# Editing an antibody Fv against an MmcQ-like protein

Target, a bacterial MmcQ-like protein: MTKKKTLEHWREVCSAKPGSEEQTPFGPETLVYKVGGKMFALLGITPPLSMNLKCDPQEALIIRESFSDVTPGYHMNKKHWNTINLESDLDPELIYGWIEDSYDLVVKGLPKSTRQALERGENTED

Starting Fv, with heavy (HC) and light (LC) chains each numbered sequentially: VH: EVQLVQSGAEVKKPGESLKISCKGSGYFSPSSSFGWVRQMPGKGLEWMGIIYLSDGDTRYSPSFQGQVTISADKSITTAYLQWSSLKASDTAMYYCARGVSGYGFHYWGQGTLVTVSS VL: DIVMTQTPLSSPVTLGQPASISCRSSQSLKYKGGLQYLSWLQQRPGQPPRLLIYDASYQASGVPDRFSGSGAGTDFTLKISRVEAEDVGVYYCMQTLQYPFTFGGGTKVEIK

In silico complex, binder last:
């Protein structure tokens, strides 16, 4: 899969999450995906292609030990964020799971009214 | 690497109970799920249901609701399919599969043949 | 329930020639962000199902390049550009957009 096709795919996946909004608050080279005003994914579009995802701290340690292509979050809280090398041979199913996990963690921390709006299929804001 | 290893073939009589297993090895994320699929002799694939490993949330196909129980043991990364009273029509191959949400089932077990006959 | 309809039921193919399998869903499988909740599975004789294609057109890990998926919405196609002896088996489409997940009836590919 080409780098352009790889980037397009992961943009599609992140954009498809309920209530997901794509923004560029750090400039055009980083796509930020938010739900309820909180970041759940950051997609670096300048090679080497990467994605930052939120992760439970204990799970993050397991993942980093198991996969050399996953490292502590670049320019993010290293306890709670991982950086995934999207140019690696990682199974896409792993990356889907990590995106789902990040999204779920962020949603779990949202106010109850915001979580309920997401369950009804409504767009939500900070 | 992720692998799914199912319990061995079973020969049972109608009315007996049965619990078959699917043990996963390798990395499993909180969002991982186990699905169960039936294939009757000479027939196609039928989705029976799914269980999410993190919280045990379970969804059944209407055709299997109340006919089987899907469960999991998170500590050993194992899903189960259980009948309280087998029927001859339960004779089939049963597959487990692992996936994440709607992104497809990327890993499949070898299958468990269940034969129910008098 | 979303009904998945495959054609043909049987596809006898000369070795080295292409094969094409059609799958139609009773509802659109397209979701926001461009995702297509459609997978293709291969089942060789006596073997478990194997994922070939996900998101309508993306090859699963280890799948030969001769397998390609296309289509959107309700109409999907699996193509084998040059059928090999090991491609004999039954091919299923599967939707994972909504519960219950459903399969097509299968298409048997065989060498004639």
């Amino acid at each position: 899969m080409t780098k352009k096709k790889t980037l397009e795919h992961w943009r599609e996946v992140c954009s498809a999450k309920p209530g997901s909004e794509e923004q560029t608050p750090f400039g055009p080279e980083t796509l930020v995906y938010k739900v309820g005003g909180k970041m759940f994914a950051l997609l670096g579009i300048t090679p080497p292609l990467s994605m930052n995802l939120k992760c439970d701290p204990q799970e993050a340690l397991i993942i980093r030990e198991s996969f050399s292509d996953v490292t502590p979050g670049y320019h993010m809280n290293k306890k709670h964020w991982n950086t995934i090398n999207l140019e690696s041979d990682l199974d896409p199913e792993l990356i889907y799971g990590w995106i789902e996990d990040s999204y779920d963690l962020v949603v779990k921390g949202l106010p109850k009214s915001t979580r309920q709006a997401l369950e009804r299929g409504e767009n939500t804001e900070d | 690497e992720v692998q799914l290893v199912q319990s061995g073939a079973e020969v049972k009589k109608p009315g007996e109970s049965l619990k078959i297993s699917c043990k996963g090895s390798g990395y499993f994320s909180p969002s991982s799920s186990f699905g169960w699929v039936r294939q009757m002799p000479g027939k196609g694939l039928e989705w029976m249901g799914i269980i999410y490993l993190s919280d045990g949330d379970t969804r059944y196909s209407p055709s299997f609701q109340g006919q089987v129980t899907i469960s999991a043991d998170k500590s050993i990364t194992t899903a189960y399919l259980q009948w309280s009273s087998l029927k001859a029509s339960d004779t089939a191959m049963y597959y487990c599969a692992r996936g994440v949400s709607g992104y497809g089932f990327h890993y499949w077990g070898q299958g468990t043949l269940v034969t129910v006959s008098s | 329930d979303i009904v998945m309809t495959q054609t043909p039921l049987s596809s006898p193919v000369t070795l080295g020639q292409p094969a094409s399998i059609s799958c139609r869903s009773s509802q659109s499988l397209k979701y926001k962000g461009g995702l297509q909740y459609l997978s293709w599975l291969q089942q060789r004789p006596g073997q478990p199902p194997r994922l070939l294609i996900y998101d309508a057109s993306y090859q699963a890990s280890g799948v030969p390049d001769r397998f390609s998926g296309s289509g959107a919405g309700t109409d999907f196609t699996l193509k084998i550009s040059r059928v090999e002896a090991e491609d004999v088996g039954v091919y299923y489409c599967m939707q994972t957009l909504q519960y219950p997940f459903t399969f097509g009836g299968g298409t048997k590919v065989e060498i004639k």

All structures and binding effects described here were computed, not measured.

## HC Y103R and HC H106Y

Once HC Y103R and HC H106Y were made, the Fv was predicted to grip far more loosely than the starting design, which remained the working design. HC Y103 had rested against target V13 and Y96, and HC H106 against target E93. The variant could not be placed reliably, so its contacts were unknown.

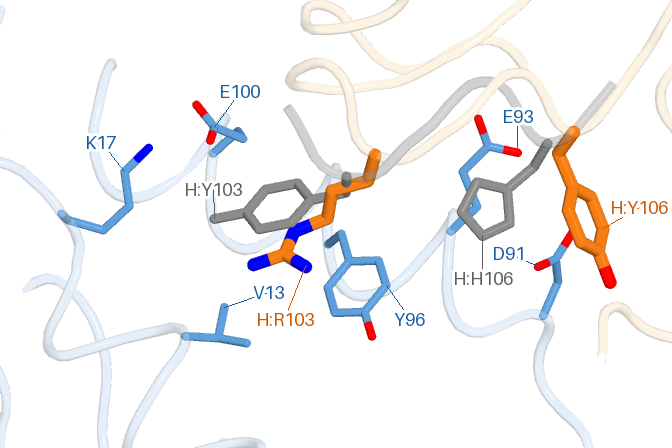
HC Y103R and HC H106Y (old side chains gray, new orange), with target V13, E93 and Y96 in blue. The close-ups each come from a single predicted structure, whose polar contacts are dashed; the text follows the consensus of the predictions, so the two can differ.

## HC S31G and HC G99D

In the calculations, HC S31G with HC G99D weakened binding greatly. HC S31 had hydrogen-bonded to target D101, while HC G99 had grazed target E93. No dependable complex emerged, but losing a hydroxyl and bringing two carboxylates together were both plausible costs.

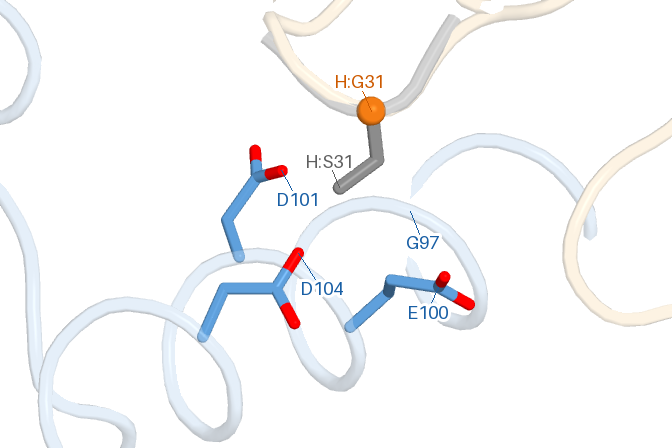
HC S31G with target G97, E100, D101 and D104.

## LC L35Q

The LC L35Q variant was predicted to bind less strongly than the working design. Leucine had covered target V13 and A16, whereas glutamine only brushed A16. A polar amide probably suited this nonpolar patch poorly, despite new hydrogen bonds from the same loop to target G121 and E122.

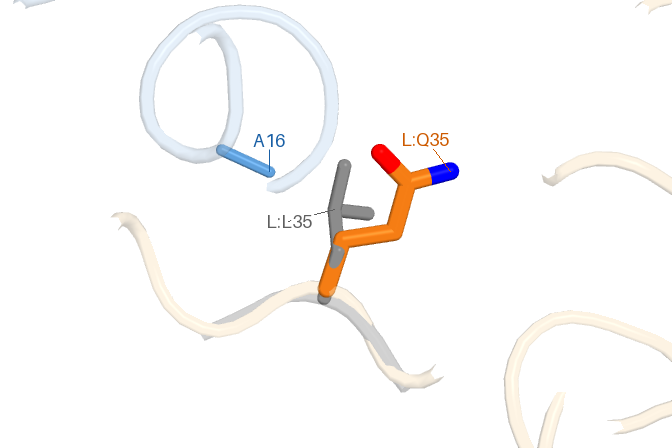
LC L35Q with target A16, the old binder superimposed on the new pose.

## HC S31R and HC Y103P

When HC S31R and HC Y103P were introduced, predicted binding declined steeply. The old residues had engaged target D101, V13 and Y96; their replacements could not be located with confidence. Arginine may have crowded the serine's site, or proline may have distorted CDR-H3.

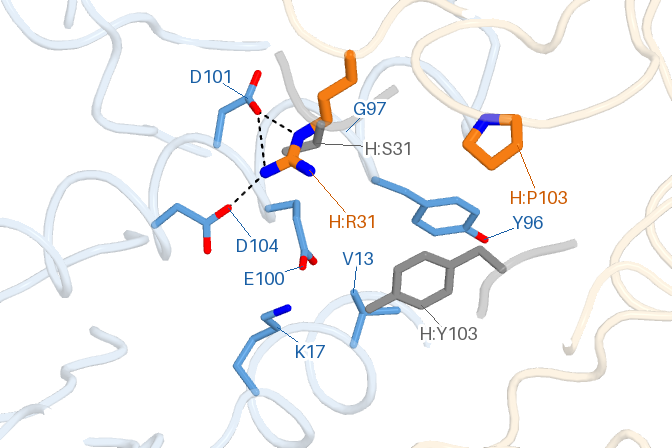
HC S31R and HC Y103P with target V13, Y96 and D101.

## HC H106N

HC H106N left computed affinity about level and was not retained. Asparagine kept histidine's contact with target E93 and added a hydrogen bond to it. Other shifts may have offset this: HC Y107 lost its hydrogen bond to target D91, and HC Y103 exchanged target V13 for P92 and E93.

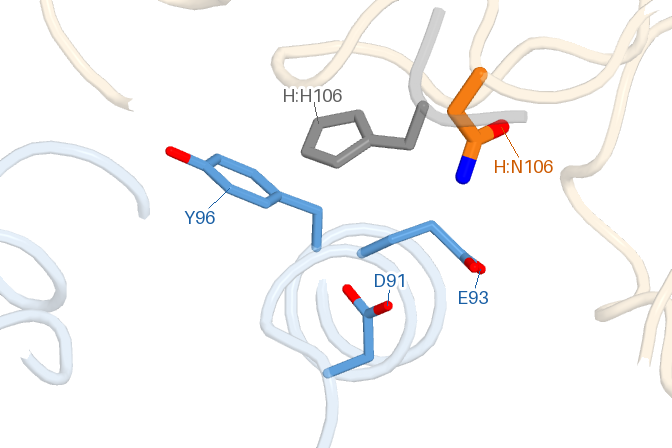
HC H106N with target D91, E93 and Y96.

## HC H106K and HC Y107K

With HC H106K and HC Y107K in place, the expected grip was far looser. Both original rings had lain against target E93, and HC Y107 had hydrogen-bonded to target D91. The lysines yielded no trustworthy structure, suggesting that complementary charge could not replace the rings on this acidic surface.

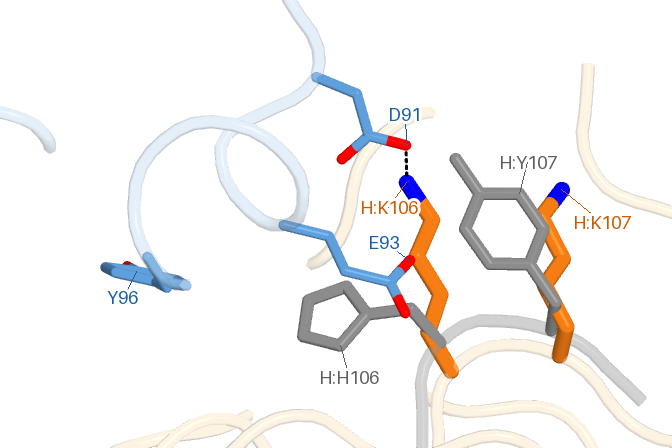
HC H106K and HC Y107K with target D91, E93 and Y96.

## HC H106F

HC H106F was predicted to strengthen binding and entered the working design. Histidine had contacted only target E93, but phenylalanine also reached P92 and Y96. Its larger, nonpolar ring probably fitted better against the proline and tyrosine. Elsewhere, LC D55 and LC S57 gained hydrogen bonds to target H9 and K5, respectively.

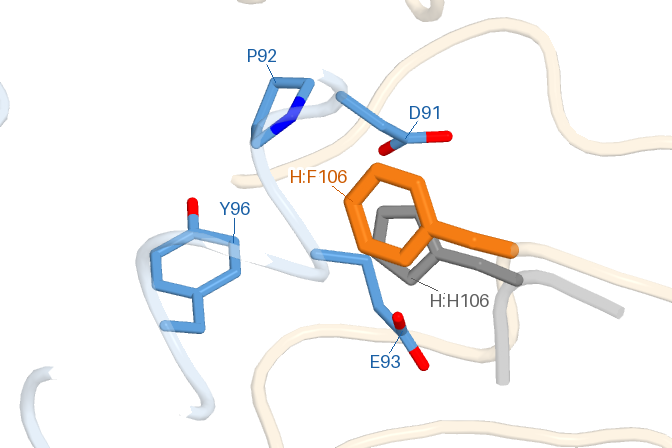
HC H106F with target P92, E93 and Y96.

## LC Y31V and LC G33Y

The variant carrying LC Y31V and LC G33Y bound more strongly in the model, and both edits were kept. LC position 31 gave up its contact with target A16, while LC position 33 went from skimming target E12 to lying across S15 and A16. The loop's tyrosine had in effect moved, perhaps to a better seat on the helix, although neither edit was tested alone.

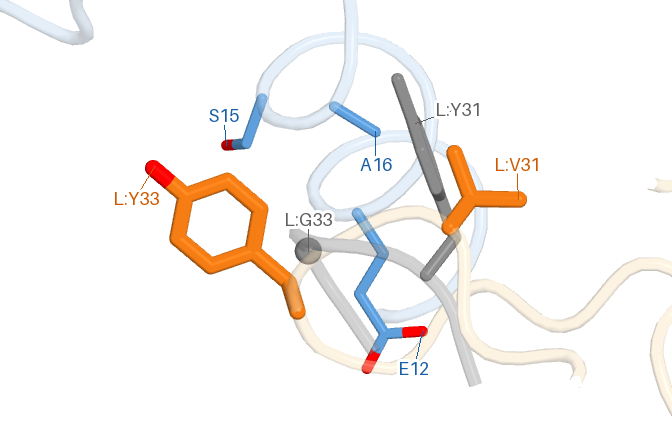
LC G33Y and LC Y31V with target E12, S15 and A16.

## HC S32I and HC S101H

When HC S32I and HC S101H were added, predicted binding improved, and both were carried forward. HC I32 leaned on target E93, where serine had made no lasting contact, while HC H101 lost serine's glancing touch on target E100. HC S29 gained a hydrogen bond to target D101, and HC S31 settled against target G97 and E100. A better seated CDR-H1 was a plausible explanation, to which either edit might have contributed.

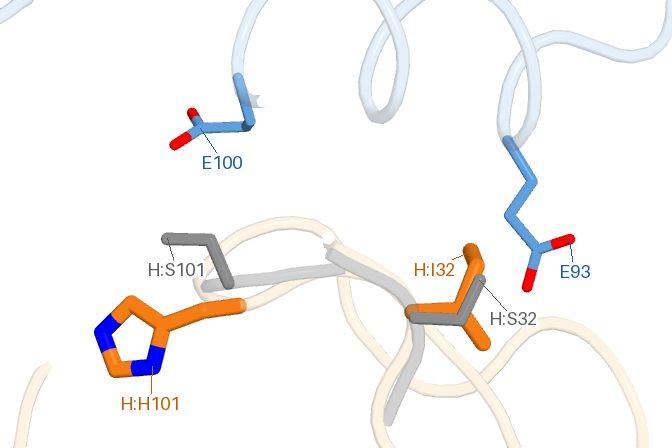
HC S32I and HC S101H with target E93 and E100.

## HC I32S and LC Y33N

Computed affinity went down with HC I32S and LC Y33N, and the pair was dropped. Isoleucine had contacted target E93, and tyrosine had spanned target E12, S15 and A16. Neither small polar replacement held a steady contact, consistent with a need for bulk at one or both sites.

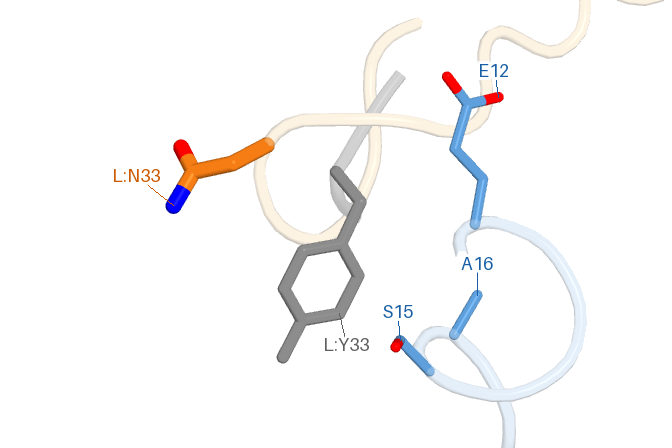
LC Y33N with target E12, S15 and A16.

## HC G99E and HC Y103F

Once HC G99E and HC Y103F were made, the modelled grip was far looser than the working design's. Phenylalanine preserved the contact with target Y96 and added V13. Glutamate found no stable partner where glycine had skirted target E93. Charge repulsion, loop strain or the missing tyrosine hydroxyl could each have mattered; the contacts did not distinguish them.

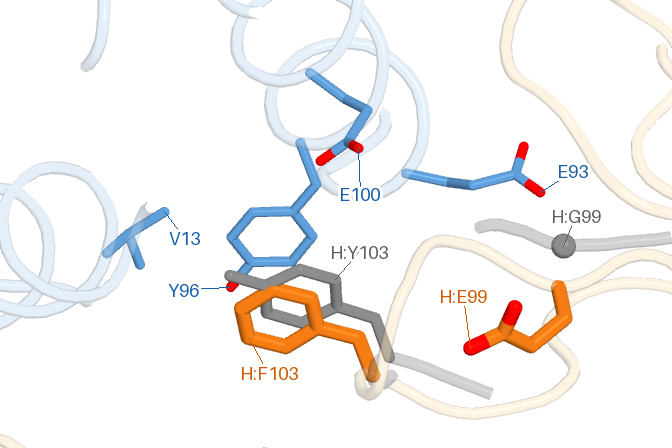
HC Y103F and HC G99E with target V13, E93 and Y96.

## HC F106R and HC Y107K

The calculations predicted much weaker binding for HC F106R with HC Y107K. Together the rings had covered target D91, E93 and Y96, and no reliable complex was found without them. As with the earlier lysine pair, flexible cations appeared to be poor substitutes for aromatic surfaces.

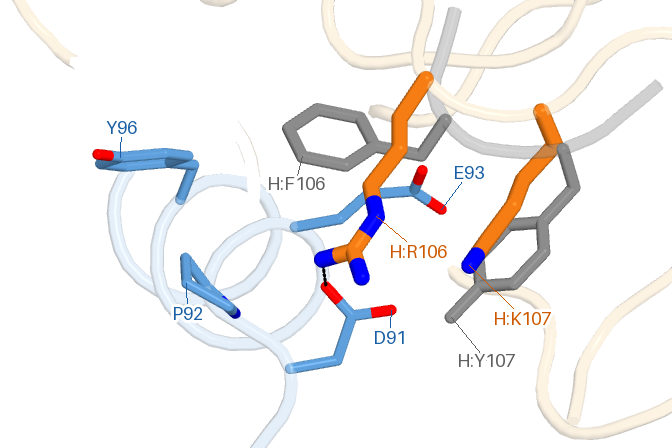
HC F106R and HC Y107K with target D91, E93 and Y96.

## HC F106H

The HC F106H variant was expected to bind less strongly, so phenylalanine stayed. The restored histidine kept target E93 but lost Y96. This single reversal supported the inference that a nonpolar ring reaching target Y96 was useful here.

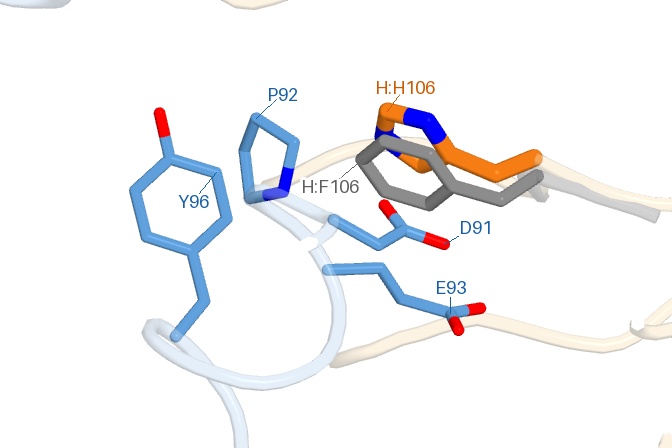
HC F106H with target P92, E93 and Y96.

## LC D55Y

When LC D55Y was introduced, modelled binding fell sharply. Tyrosine pressed against target H9, which aspartate had scarcely reached in the working design. However, HC Y27 lost its contact with target I62 and its hydrogen bond to target W98, and LC Y33 left target A16. The added bulk may have shifted the whole Fv.

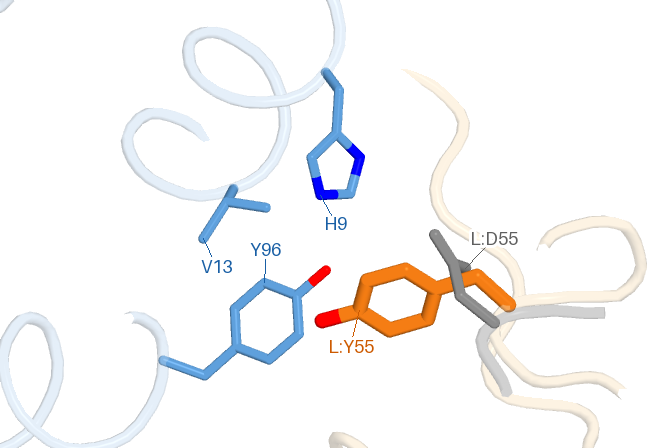
LC D55Y with target H9, V13 and Y96.

## HC R98K and LC Y58E

Predicted affinity was far lower with HC R98K and LC Y58E. Lysine kept the salt bridge to target E93 but lacked arginine's close packing. Glutamate formed a salt bridge with target K5 and still met H9, but lost tyrosine's packing against target K3 and K5 and its hydrogen bond to H9. Charge pairing apparently did not repay the lost fit.

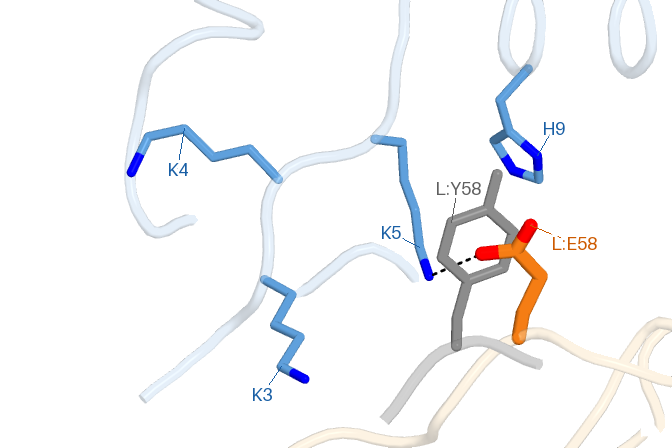
LC Y58E with target K3, K5 and H9.

## HC Y103V

With HC Y103V made, the Fv was predicted to hold far more loosely than the working design. Valine still contacted target Y96, so the local contacts did not explain the drop. The shorter, branched side chain may have altered the Fv's seating, since HC Y27, HC S31 and LC Y54 lost packing against target I62, G97 and P92, respectively.

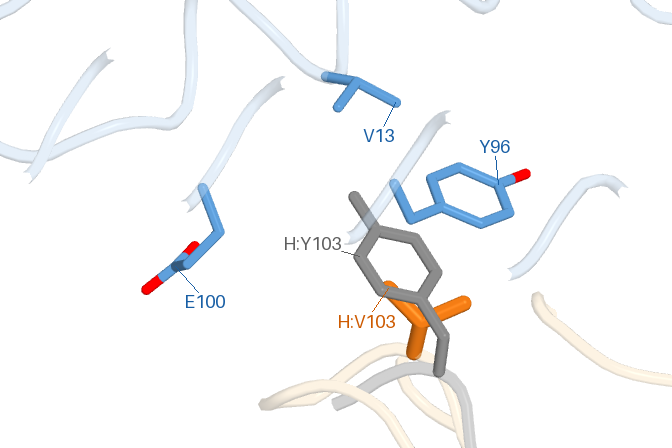
HC Y103V with target V13, Y96 and E100.

## The combined edits: HC S32I, S101H and H106F with LC Y31V and G33Y

The best design carried these five edits and was predicted to bind far better than the start, with a confidently modelled interface.

Final Fv: VH: EVQLVQSGAEVKKPGESLKISCKGSGYFSPSISFGWVRQMPGKGLEWMGIIYLSDGDTRYSPSFQGQVTISADKSITTAYLQWSSLKASDTAMYYCARGVHGYGFFYWGQGTLVTVSS VL: DIVMTQTPLSSPVTLGQPASISCRSSQSLKVKYGLQYLSWLQQRPGQPPRLLIYDASYQASGVPDRFSGSGAGTDFTLKISRVEAEDVGVYYCMQTLQYPFTFGGGTKVEIK

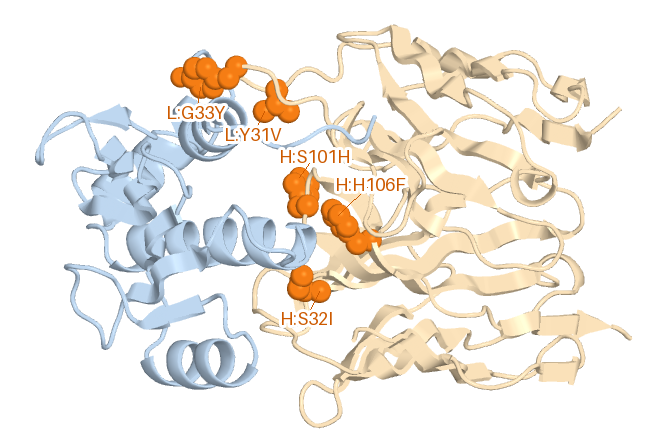
The final complex, with the target pale blue, the binder pale orange and side chains differing from the start as orange spheres.

## What the target wanted

The predictions favored aromatic packing around target D91, E93 and Y96, supplied by HC Y103, HC F106 and HC Y107, with HC R98 adding a salt bridge. Single edits gave the clearest preferences: phenylalanine at HC 106, tyrosine over valine at HC 103, and leucine over glutamine at LC 35, beside target V13.

Paired edits more tentatively favored isoleucine at HC 32, tyrosines at LC 33 and LC 58, glycine at HC 99, and a small hydrogen-bonding side chain at HC 31, facing target D101. HC Y27 lay among target I62, I63, F67, L94 and W98 and looked like an anchor, but was never edited.

The predictions disfavored tyrosine's bulk at LC 55, along with designs that put an acid at HC 99 or cations at both HC 106 and HC 107. Even on charged parts of this target, they favored closely fitting rings over added opposite charge.